The target is a glutaredoxin family protein from Gammaproteobacteria.

Target sequence: MAAAALQLFSRRGCHLCEDFERALQAWLEVHAPGLALEVIDIDGDEDLRKRYNADVPLLMLGDRLVLQYFFESDRMAQVVRQHV

Starting antibody Fv, with heavy (HC) and light (LC) chains each numbered sequentially: VH: QVQLVQSGAEVKKPGSSVKVSCKASGGILGDYAISWVRQAPGQGLEWMGWIIPIDGTTNYAQKFQGRVIITADESSNTAYMELNSLKSEDTAVYYCAKENILWKDGEVRPLDGALDIWGQGTMVTVSS VL: DIVLTQTPLSLPVSLGDQASISCRSSQSLLNEYGYSLLHWYLQKPGQSPKLLIYKVSNQYSGVPDRFSGSGSGTDFTLKISRVEAEDLGVYFCSQGLEDYPLTFGAGTKLELK

This is the structural model for those sequences.
């Protein structure tokens, strides 16, 4: 029943993941402050590690892949507009 | 979840053309790259080309360059593959399949070539 | 074009056996982000191929844990820890490097002895 939230699959010590999360959080603060974000450490769960080891950083909205590896503001805006 | 549903089987004469459709449901075509892959009876898989519907770019395998046209219509959520100048060796099952796309530096390209969802296939038989 | 050579081309097994399929690439499949773009599919008779493993070892959604992938550089392996009847069919490796056409191995038929 709750609206879908963004999920960022990530890993500690990953430079791409740190850059992505920073850019994403900054963008959300300005453009979509009400949109929830869950950051998921894939190394905290064996099943997540198996599934996502080569995929991080990976941003999902429900089952929809939004962005992978690099943050892109135009794509974020597109997805947010379509979600509403 | 996402499904790709293809048009029905076709029987064609040599020298004619075929156009196979691939409709996405449960997903947004503009999120994907769509590849076309064929399989002759009893044979392996042969990649023909891809389209990225959101910007219309295509890439064709050299073997099919000049004979294949891959298109997409985002409004109908459907991709198409047209193969011209058919020969008997074009007899095959034709699959559409999707992969995710990479957004980087304001451009798009196929992410990694992992074709995670496939259509059911369309048999095209070319005979006299 | 990048050539993928699968061995064996036919792999007869008994149910419950461990099975191992090799895929060797004519060149490195490592992309600029440090991932090898080698994928595995299963095609059962009369069906479309289904993705099993992508980027060497990443298990696709819904794929049983008995399937695992490994390898690096040019040599890659798919293992099935305990073959079941539903695992029978033809296994293909593929590569997805950006500047190359997608290519597939010739396939390995997993079949009962």
């Amino acid at each position: 029943m709750a609206a879908a939230a963004l999920q960022l699959f990530s890993r500690r010590g990953c430079h791409l993941c740190e850059d992505f999360e920073r850019a994403l959080q900054a963008w959300l603060e300005v453009h979509a402050p009400g949109l929830a974000l869950e950051v998921i450490d894939i190394d905290g769960d064996e099943d997540l590690r198996k599934r996502y080891n080569a995929d991080v950083p990976l941003l999902m909205l429900g089952d929809r892949l939004v962005l992978q590896y690099f943050f892109e503001s135009d794509r974020m805006a597109q997805v947010v507009r379509q979600h509403v | 979840q996402v499904q790709l549903v293809q048009s029905g089987a076709e029987v064609k004469k040599p020298g004619s053309s075929v156009k196979v459709s691939c409709k996405a449901s449960g997903g947004i075509l503009g999120d994907y790259a769509i590849s076309w892959v064929r399989q002759a009876p009893g044979q392996g898989l042969e990649w023909m080309g891809w389209i990225i519907p959101i910007d219309g770019t295509t890439n064709y395998a050299q073997k099919f360059q000049g004979r294949v046209i891959i298109t997409a219509d985002e409004s109908s959520n459907t991709a198409y593959m047209e193969l011209n100048s058919l020969k008997s060796e074009d007899t095959a099952v034709y699959y559409c399949a999707k992969e995710n796309i990479l957004w980087k530096d304001g451009e798009v390209r196929p992410l990694d070539g992992a074709l995670d969802i496939w259509g059911q296939g369309t048999m095209v038989t070319v005979s006299s | 074009d990048i050539v993928l050579t699968q061995t064996p081309l036919s792999l007869p097994v008994s149910l419950g056996d461990q099975a191992s399929i090799s895929c060797r690439s004519s060149q490195s499949l490592l992309n600029e982000y440090g991932y090898s773009l080698l994928h595995w599919y299963l095609q059962k008779p009369g069906q479309s191929p289904k993705l099993l493993i992508y980027k060497v070892s990443n298990q696709y959604s819904g794929v049983p844990d008995r399937f695992s992938g490994s390898g690096s550089g040019t040599d890659f392996t798919l293992k099935i820890s305990r073959v079941e009847a539903e695992d029978l069919g033809v296994y293909f490796c593929s590569q997805g490097l950006e500047d190359y056409p997608l290519t597939f191995g010739a396939g390995t038929k997993l079949e009962l002895k």

All structures and binding changes described here are computational predictions, and none has been confirmed by measurement.

## Step 1: HC W103Y/L111I

Both substitutions lie in CDR-H3, where W103 rests against target L67, E72 and R75, and L111 against Y69. The model indicates that the pair strengthens the interface, and this variant becomes the baseline. Y103 keeps the tryptophan's partners and adds a hydrogen bond to R75, while I111 reaches Q68 as well as Y69. Either change could account for the gain.

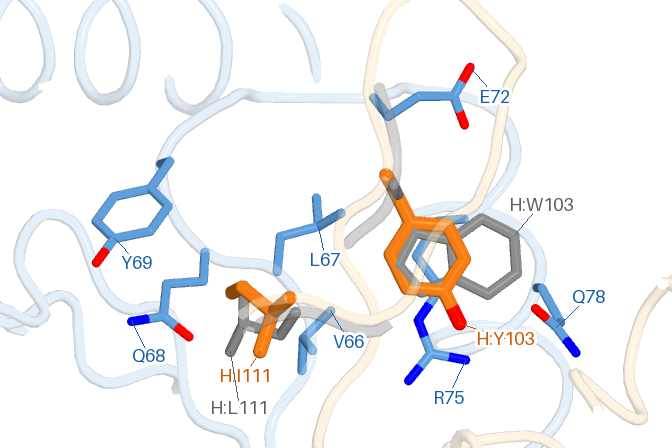
HC W103Y/L111I near target L67, Q68, Y69, E72 and R75, with old side chains in gray, new ones in orange and target residues in blue. The close-ups each come from a single predicted structure, whose polar contacts are dashed; some don't hold up in repeat predictions, and the text doesn't count them.

## Step 2: HC Y103T

HC Y103 touches target L67, E72 and R75 and hydrogen-bonds to R75. The Y103T variant should bind far less tightly than the baseline and is set aside. Threonine still meets E72 and R75 but loses L67 and the hydrogen bond. Although it has a hydroxyl, it is probably too short to stand in for tyrosine.

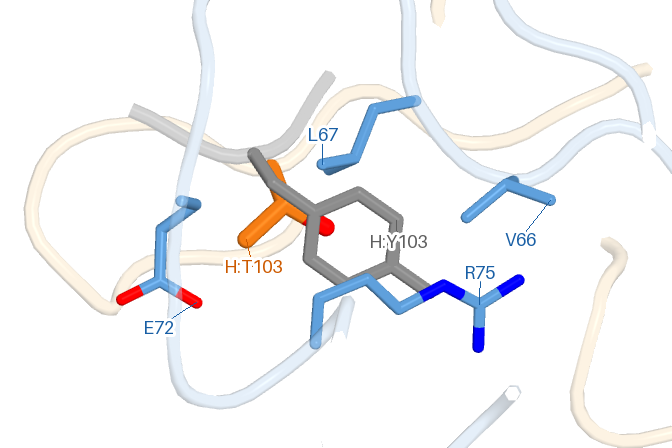
HC Y103T with target V66, L67, E72 and R75.

## Step 3: LC K55R

LC K55, in CDR-L2, forms a salt bridge with target D55, lies against A54, and hydrogen-bonds to Y69 and the A54 backbone. Predicted recognition is poorer with arginine, so lysine stays. The polar interactions survive, but the packing against A54 does not. LC N58 gains contact with A54 as LC Y35 loses it, and LC Y54 loses its hydrogen bond to the target R51 backbone. The bulkier guanidinium group may unsettle its neighbours.

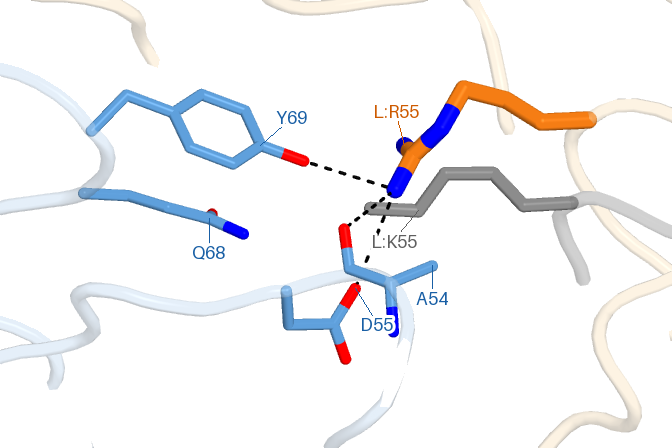
LC K55R with target A54, D55 and Y69.

## Step 4: HC I111G

HC I111 sits against target Q68 and Y69. Replacing it with glycine is predicted to hurt binding severely, and isoleucine is retained. G111 makes no lasting contact with the target, and HC L102 trades F70 for Q68. The hydrophobic side chain probably both covers this patch and helps hold CDR-H3 in shape.

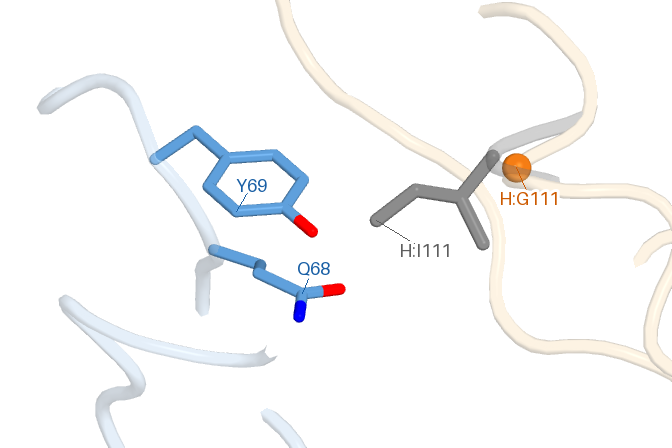
HC I111G with target Q68 and Y69.

## Step 5: LC Y33W

LC Y33, in CDR-L1, contacts target F70. Introducing tryptophan gives a predicted improvement in binding, and Y33W joins HC W103Y/L111I in the baseline. W33 keeps F70 and extends to Y69 and the helix residue L16. The larger indole ring likely buries more of this hydrophobic surface.

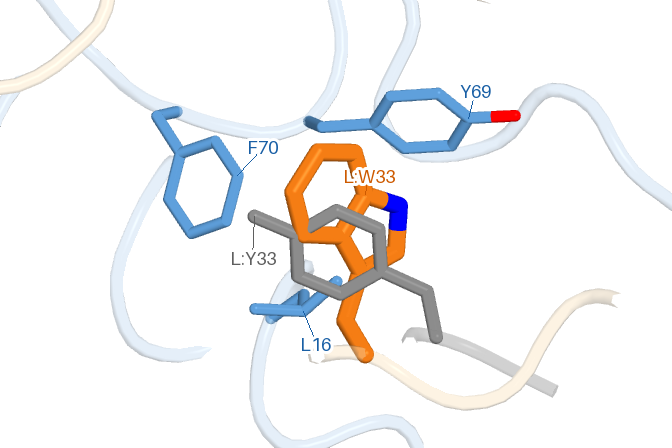
LC Y33W with target L16, Y69 and F70.

## Step 6: HC L102Y

HC L102, in CDR-H3, nestles against the target loop residues Y69 and F70. According to the model, tyrosine greatly weakens the interface, and the baseline stands. Y102 touches only F70, and LC W33 loses target L16. A long, rigid ring seems to fit this site less well than leucine, even though the partners are aromatic.

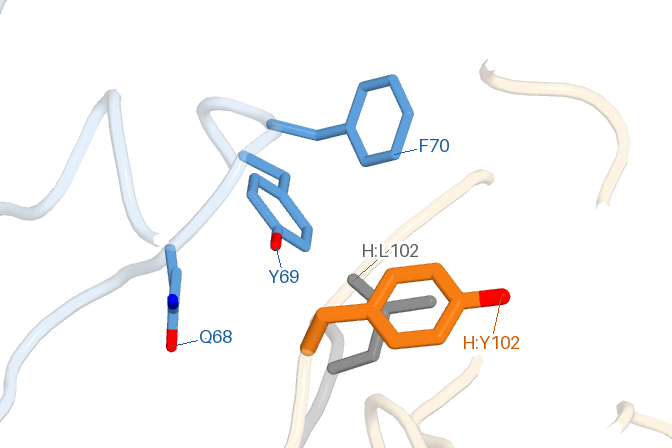
HC L102Y with target Q68, Y69 and F70.

## Step 7: HC N100R with LC N58Y

HC N100, in CDR-H3, touches target L65, and LC N58, in CDR-L2, touches A54. The double variant should bind much more weakly, so neither substitution is kept. R100 retains L65 and forms a salt bridge with target D55, while Y58 touches N53 and A54. However, LC K55 loses its own bridge to D55, and LC W33 and Y35 both lose target Y69. The new contacts may displace more useful ones, though the two substitutions cannot be judged separately.

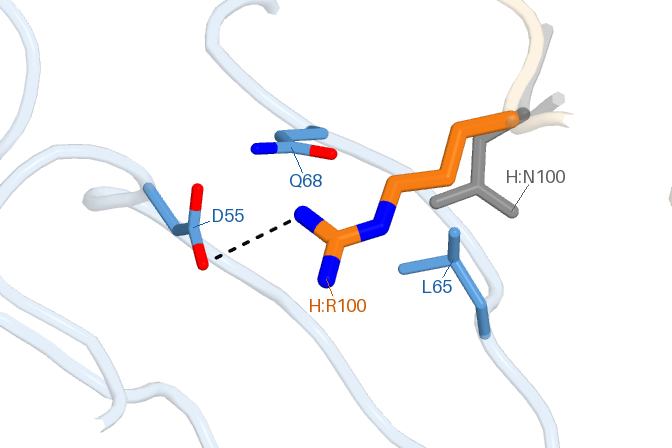
HC N100R with target D55, L65 and Q68.

## Step 8: HC K104M

HC K104, in CDR-H3, lies against target F70. With methionine, computed recognition is far poorer, and lysine remains. M104 still touches F70, but LC W33 loses target L16 and Y69. Lysine's charge may favour the aromatic face of F70 or the conformation of CDR-H3, but the contacts at this position do not explain the result.

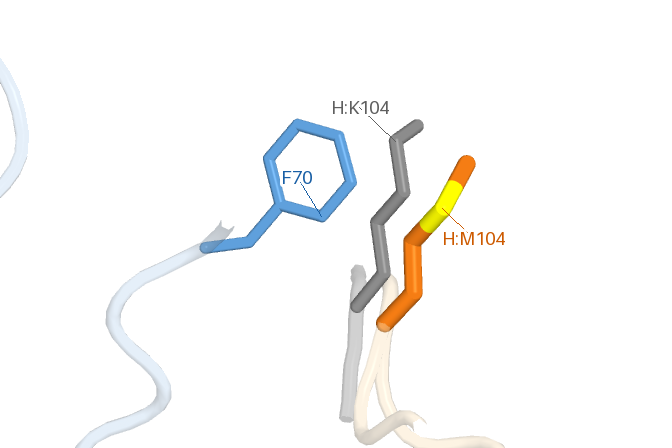
HC K104M with target F70.

## Step 9: HC D31R/L102G

HC D31, in CDR-H1, touches target R64 and forms salt bridges with R64 and R75, while HC L102 contacts Y69 and F70. Together the substitutions are predicted to harm binding greatly and are discarded. The variant cannot be placed reliably on the target, so its contacts are unknown. Charge repulsion from the arginines and loss of the leucine side chain are both plausible causes.

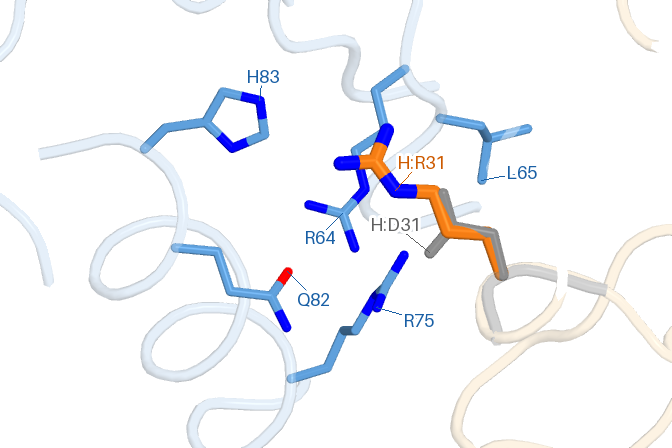
HC D31R near target R64, L65 and R75, with the variant laid onto the earlier design's pose.

## Step 10: HC Y103F

This substitution removes only the hydroxyl from HC Y103, which contacts target L67, E72 and R75 and hydrogen-bonds to R75. The result is a large predicted decline in binding, and tyrosine is kept. F103 touches the same residues without the hydrogen bond, and LC W33 loses target L16. Taken with Y103T, this suggests that tyrosine's value lies in its ring and hydroxyl together.

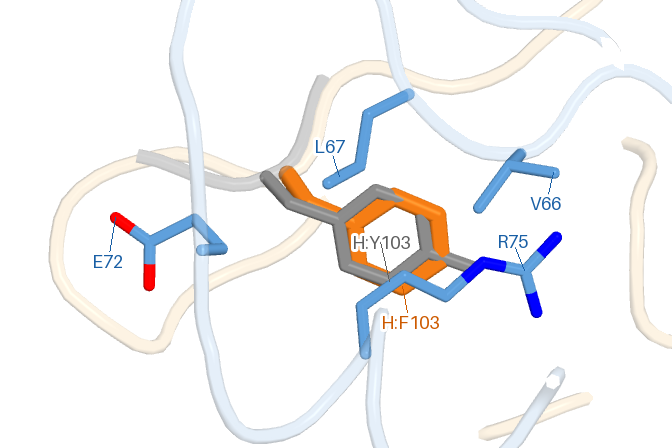
HC Y103F with target L67, E72 and R75.

## Step 11: HC L102Y/K104Y

HC L102 and K104 both contact target F70, and L102 also meets Y69. The modelled interface is much weaker with two tyrosines, leaving the baseline unchanged. Both rings touch F70, but position 102 loses Y69 and LC W33 loses target L16. L102Y alone produces these same losses, so K104Y offers no evident rescue and its own effect is unresolved.

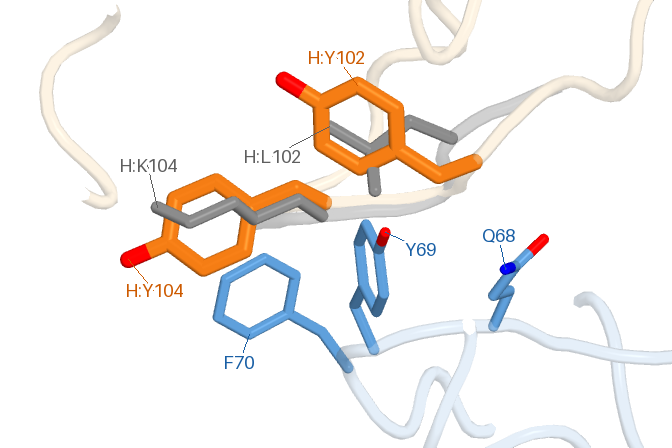
HC L102Y/K104Y with target Q68, Y69 and F70.

## Step 12: HC Y103Q

Glutamine replaces the HC tyrosine that lies against target L67, E72 and R75. This variant is expected to bind far less tightly and is not adopted. Its position on the target is too uncertain to assign contacts. Glutamine can form hydrogen bonds, but presumably lacks the broad, rigid surface of an aromatic ring.

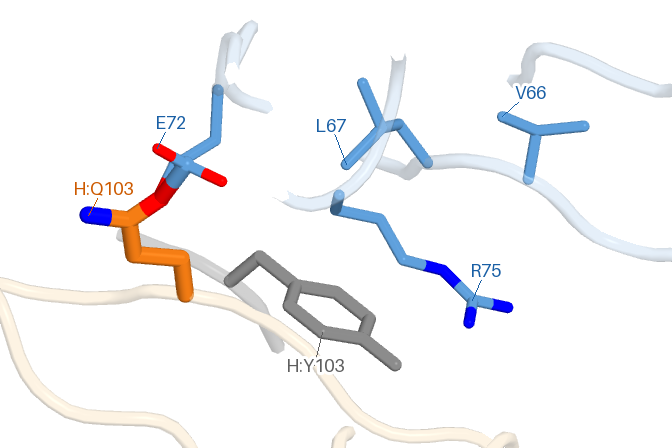
HC Y103Q with target V66, L67, E72 and R75.

## Step 13: LC Y35D/Y54W

LC Y35, in CDR-L1, touches target A54 and Y69, and the LC framework residue Y54 contacts and hydrogen-bonds to target D55. Predicted recognition is far poorer in the double variant, and both tyrosines stay. D35 has no persistent partner, and W54 touches A54 and D55 without the hydrogen bond. LC K55 also loses its salt bridge, and LC W33 loses target L16 and Y69. Either substitution could disrupt this network.

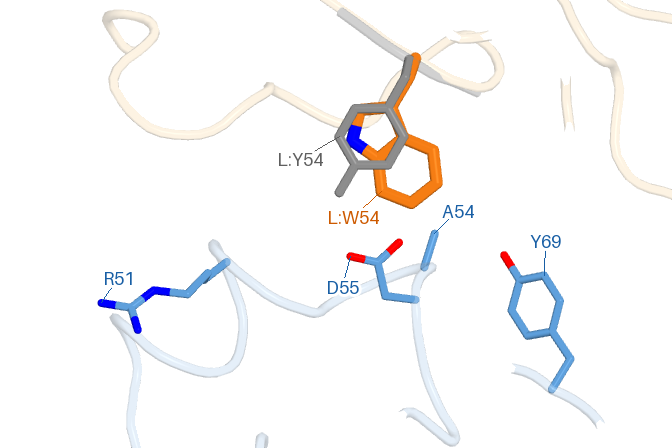
LC Y54W with target R51, A54, D55 and Y69.

## Step 14: HC L102G

Here HC L102, the partner of target Y69 and F70, changes to glycine on its own. The predicted cost to binding is large, so leucine remains. G102 no longer holds onto the target, probably leaving the aromatic pair less well covered. This substitution alone could therefore explain much of the outcome in step 9.

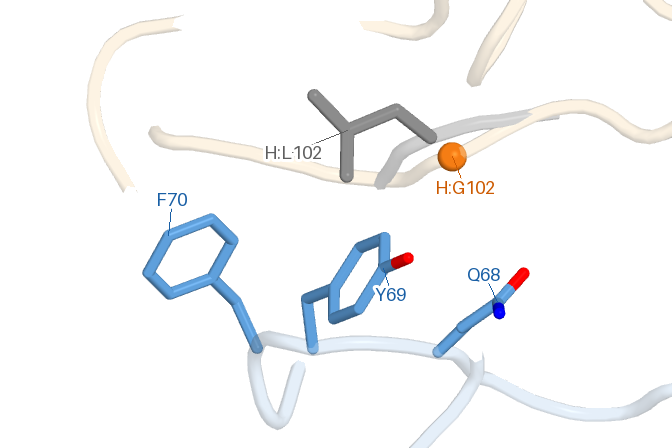
HC L102G with target Q68, Y69 and F70.

## Step 15: HC D31W

HC D31 pairs its negative charge with target R64 and R75. Introducing tryptophan brings a steep decline in computed binding, and aspartate is retained. W31 still lies against R64, but the salt bridges disappear, as does the contact between HC I28 and R64. Added bulk apparently cannot replace charge pairing at this basic patch.

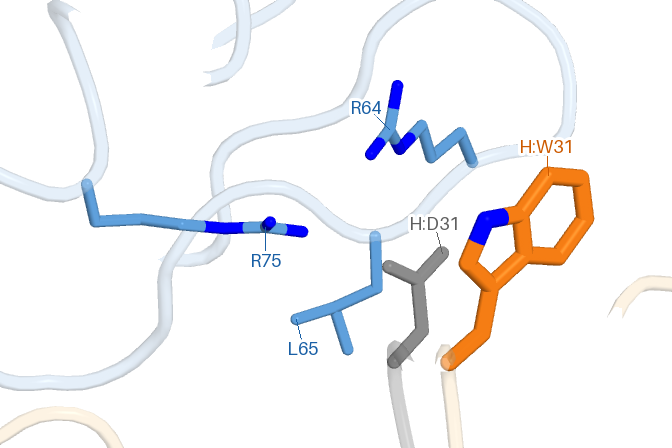
HC D31W with target R64, L65 and R75.

## Step 16: HC D31N/L102I

These conservative substitutions alter HC D31, which bridges target R64 and R75, and HC L102, which contacts Y69 and F70. The model shows a greatly weakened interface, and neither is carried forward. I102 keeps the leucine's partners. N31 loses the salt bridges, touching R64 and L65 and hydrogen-bonding to the D63 and L65 backbone instead. Other contacts shift too, with HC Y103 losing target E72 and LC W33 losing L16. Loss of charge would agree with step 15, but L102I may also contribute.

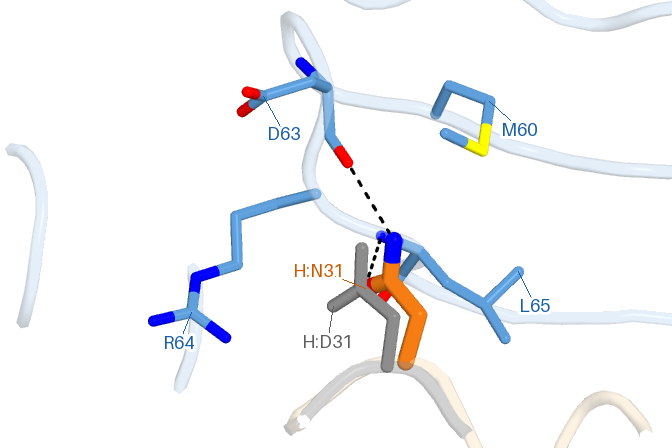
HC D31N near target D63, R64 and L65, with the old binder laid onto the new pose.

## Step 17: HC L102Y/G106I

HC L102 rests against target Y69 and F70, whereas HC G106, also in CDR-H3, only grazes E72. The variant should bind much less tightly than the baseline, which is kept. Y102 again touches only F70, and I106 finds no stable partner. LC W33 loses target L16, and LC Y35 loses target Y69. Since L102Y is strongly unfavourable alone, little can be inferred about G106I.

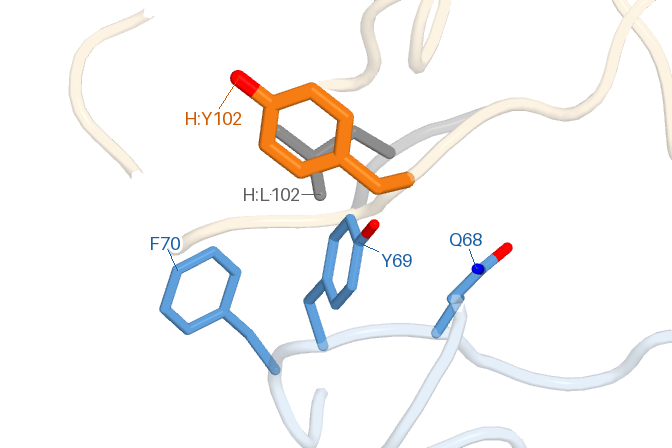
HC L102Y with target Q68, Y69 and F70.

## Step 18: HC Y103K

HC Y103 contacts target L67, the acidic E72 and the basic R75, to which it hydrogen-bonds. With lysine, modelled recognition is far poorer, and tyrosine stays. K103 touches only E72, and LC W33 loses target L16. New hydrogen bonds from LC Y54, N58 and Q59 to target R51, A54 and K50, respectively, do not compensate. Lysine lacks the ring and may also be repelled by R75.

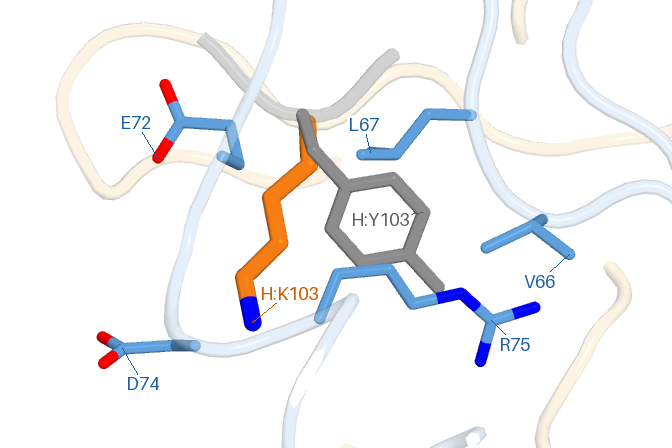
HC Y103K with target L67, E72 and R75.

## Final design and target preferences

The best design is the step 5 baseline, carrying HC W103Y/L111I and LC Y33W. Its interface is modelled with confidence, and it is predicted to bind better than the starting antibody.

Final sequence: VH: QVQLVQSGAEVKKPGSSVKVSCKASGGILGDYAISWVRQAPGQGLEWMGWIIPIDGTTNYAQKFQGRVIITADESSNTAYMELNSLKSEDTAVYYCAKENILYKDGEVRPIDGALDIWGQGTMVTVSS VL: DIVLTQTPLSLPVSLGDQASISCRSSQSLLNEWGYSLLHWYLQKPGQSPKLLIYKVSNQYSGVPDRFSGSGSGTDFTLKISRVEAEDLGVYFCSQGLEDYPLTFGAGTKLELK

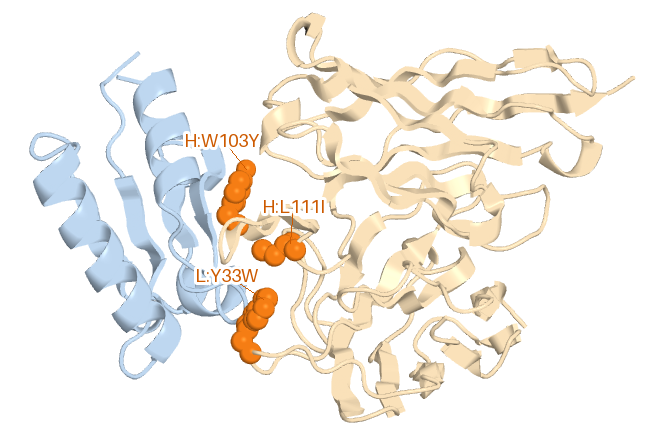
The final complex, with the target in pale blue, the binder in pale orange and side chains that differ from the start as orange spheres.

The predictions favour close hydrophobic coverage of target Y69 and F70. This comes from leucine at HC 102, a branched aliphatic residue such as isoleucine at HC 111, and tryptophan at LC 33, which also reaches target L16. Lysine is preferred to methionine at HC 104, beside F70.

Around this patch, the predictions favour specific polar partners. Tyrosine at HC 103 supplies a ring against target L67 and a hydrogen bond to R75, and aspartate at HC 31 complements R64 and R75. At the target A54 and D55 loop, lysine suits LC 55 better than arginine. The supporting LC Y35 and Y54 appear worth keeping, although they were only changed together.

The predictions disfavour glycine at HC 102 or 111, tyrosine at HC 102, and loss of the charge at HC 31 or of either the ring or hydroxyl at HC 103. They also argue against gaining new contacts at the expense of those already made with target D55, Y69 and R75.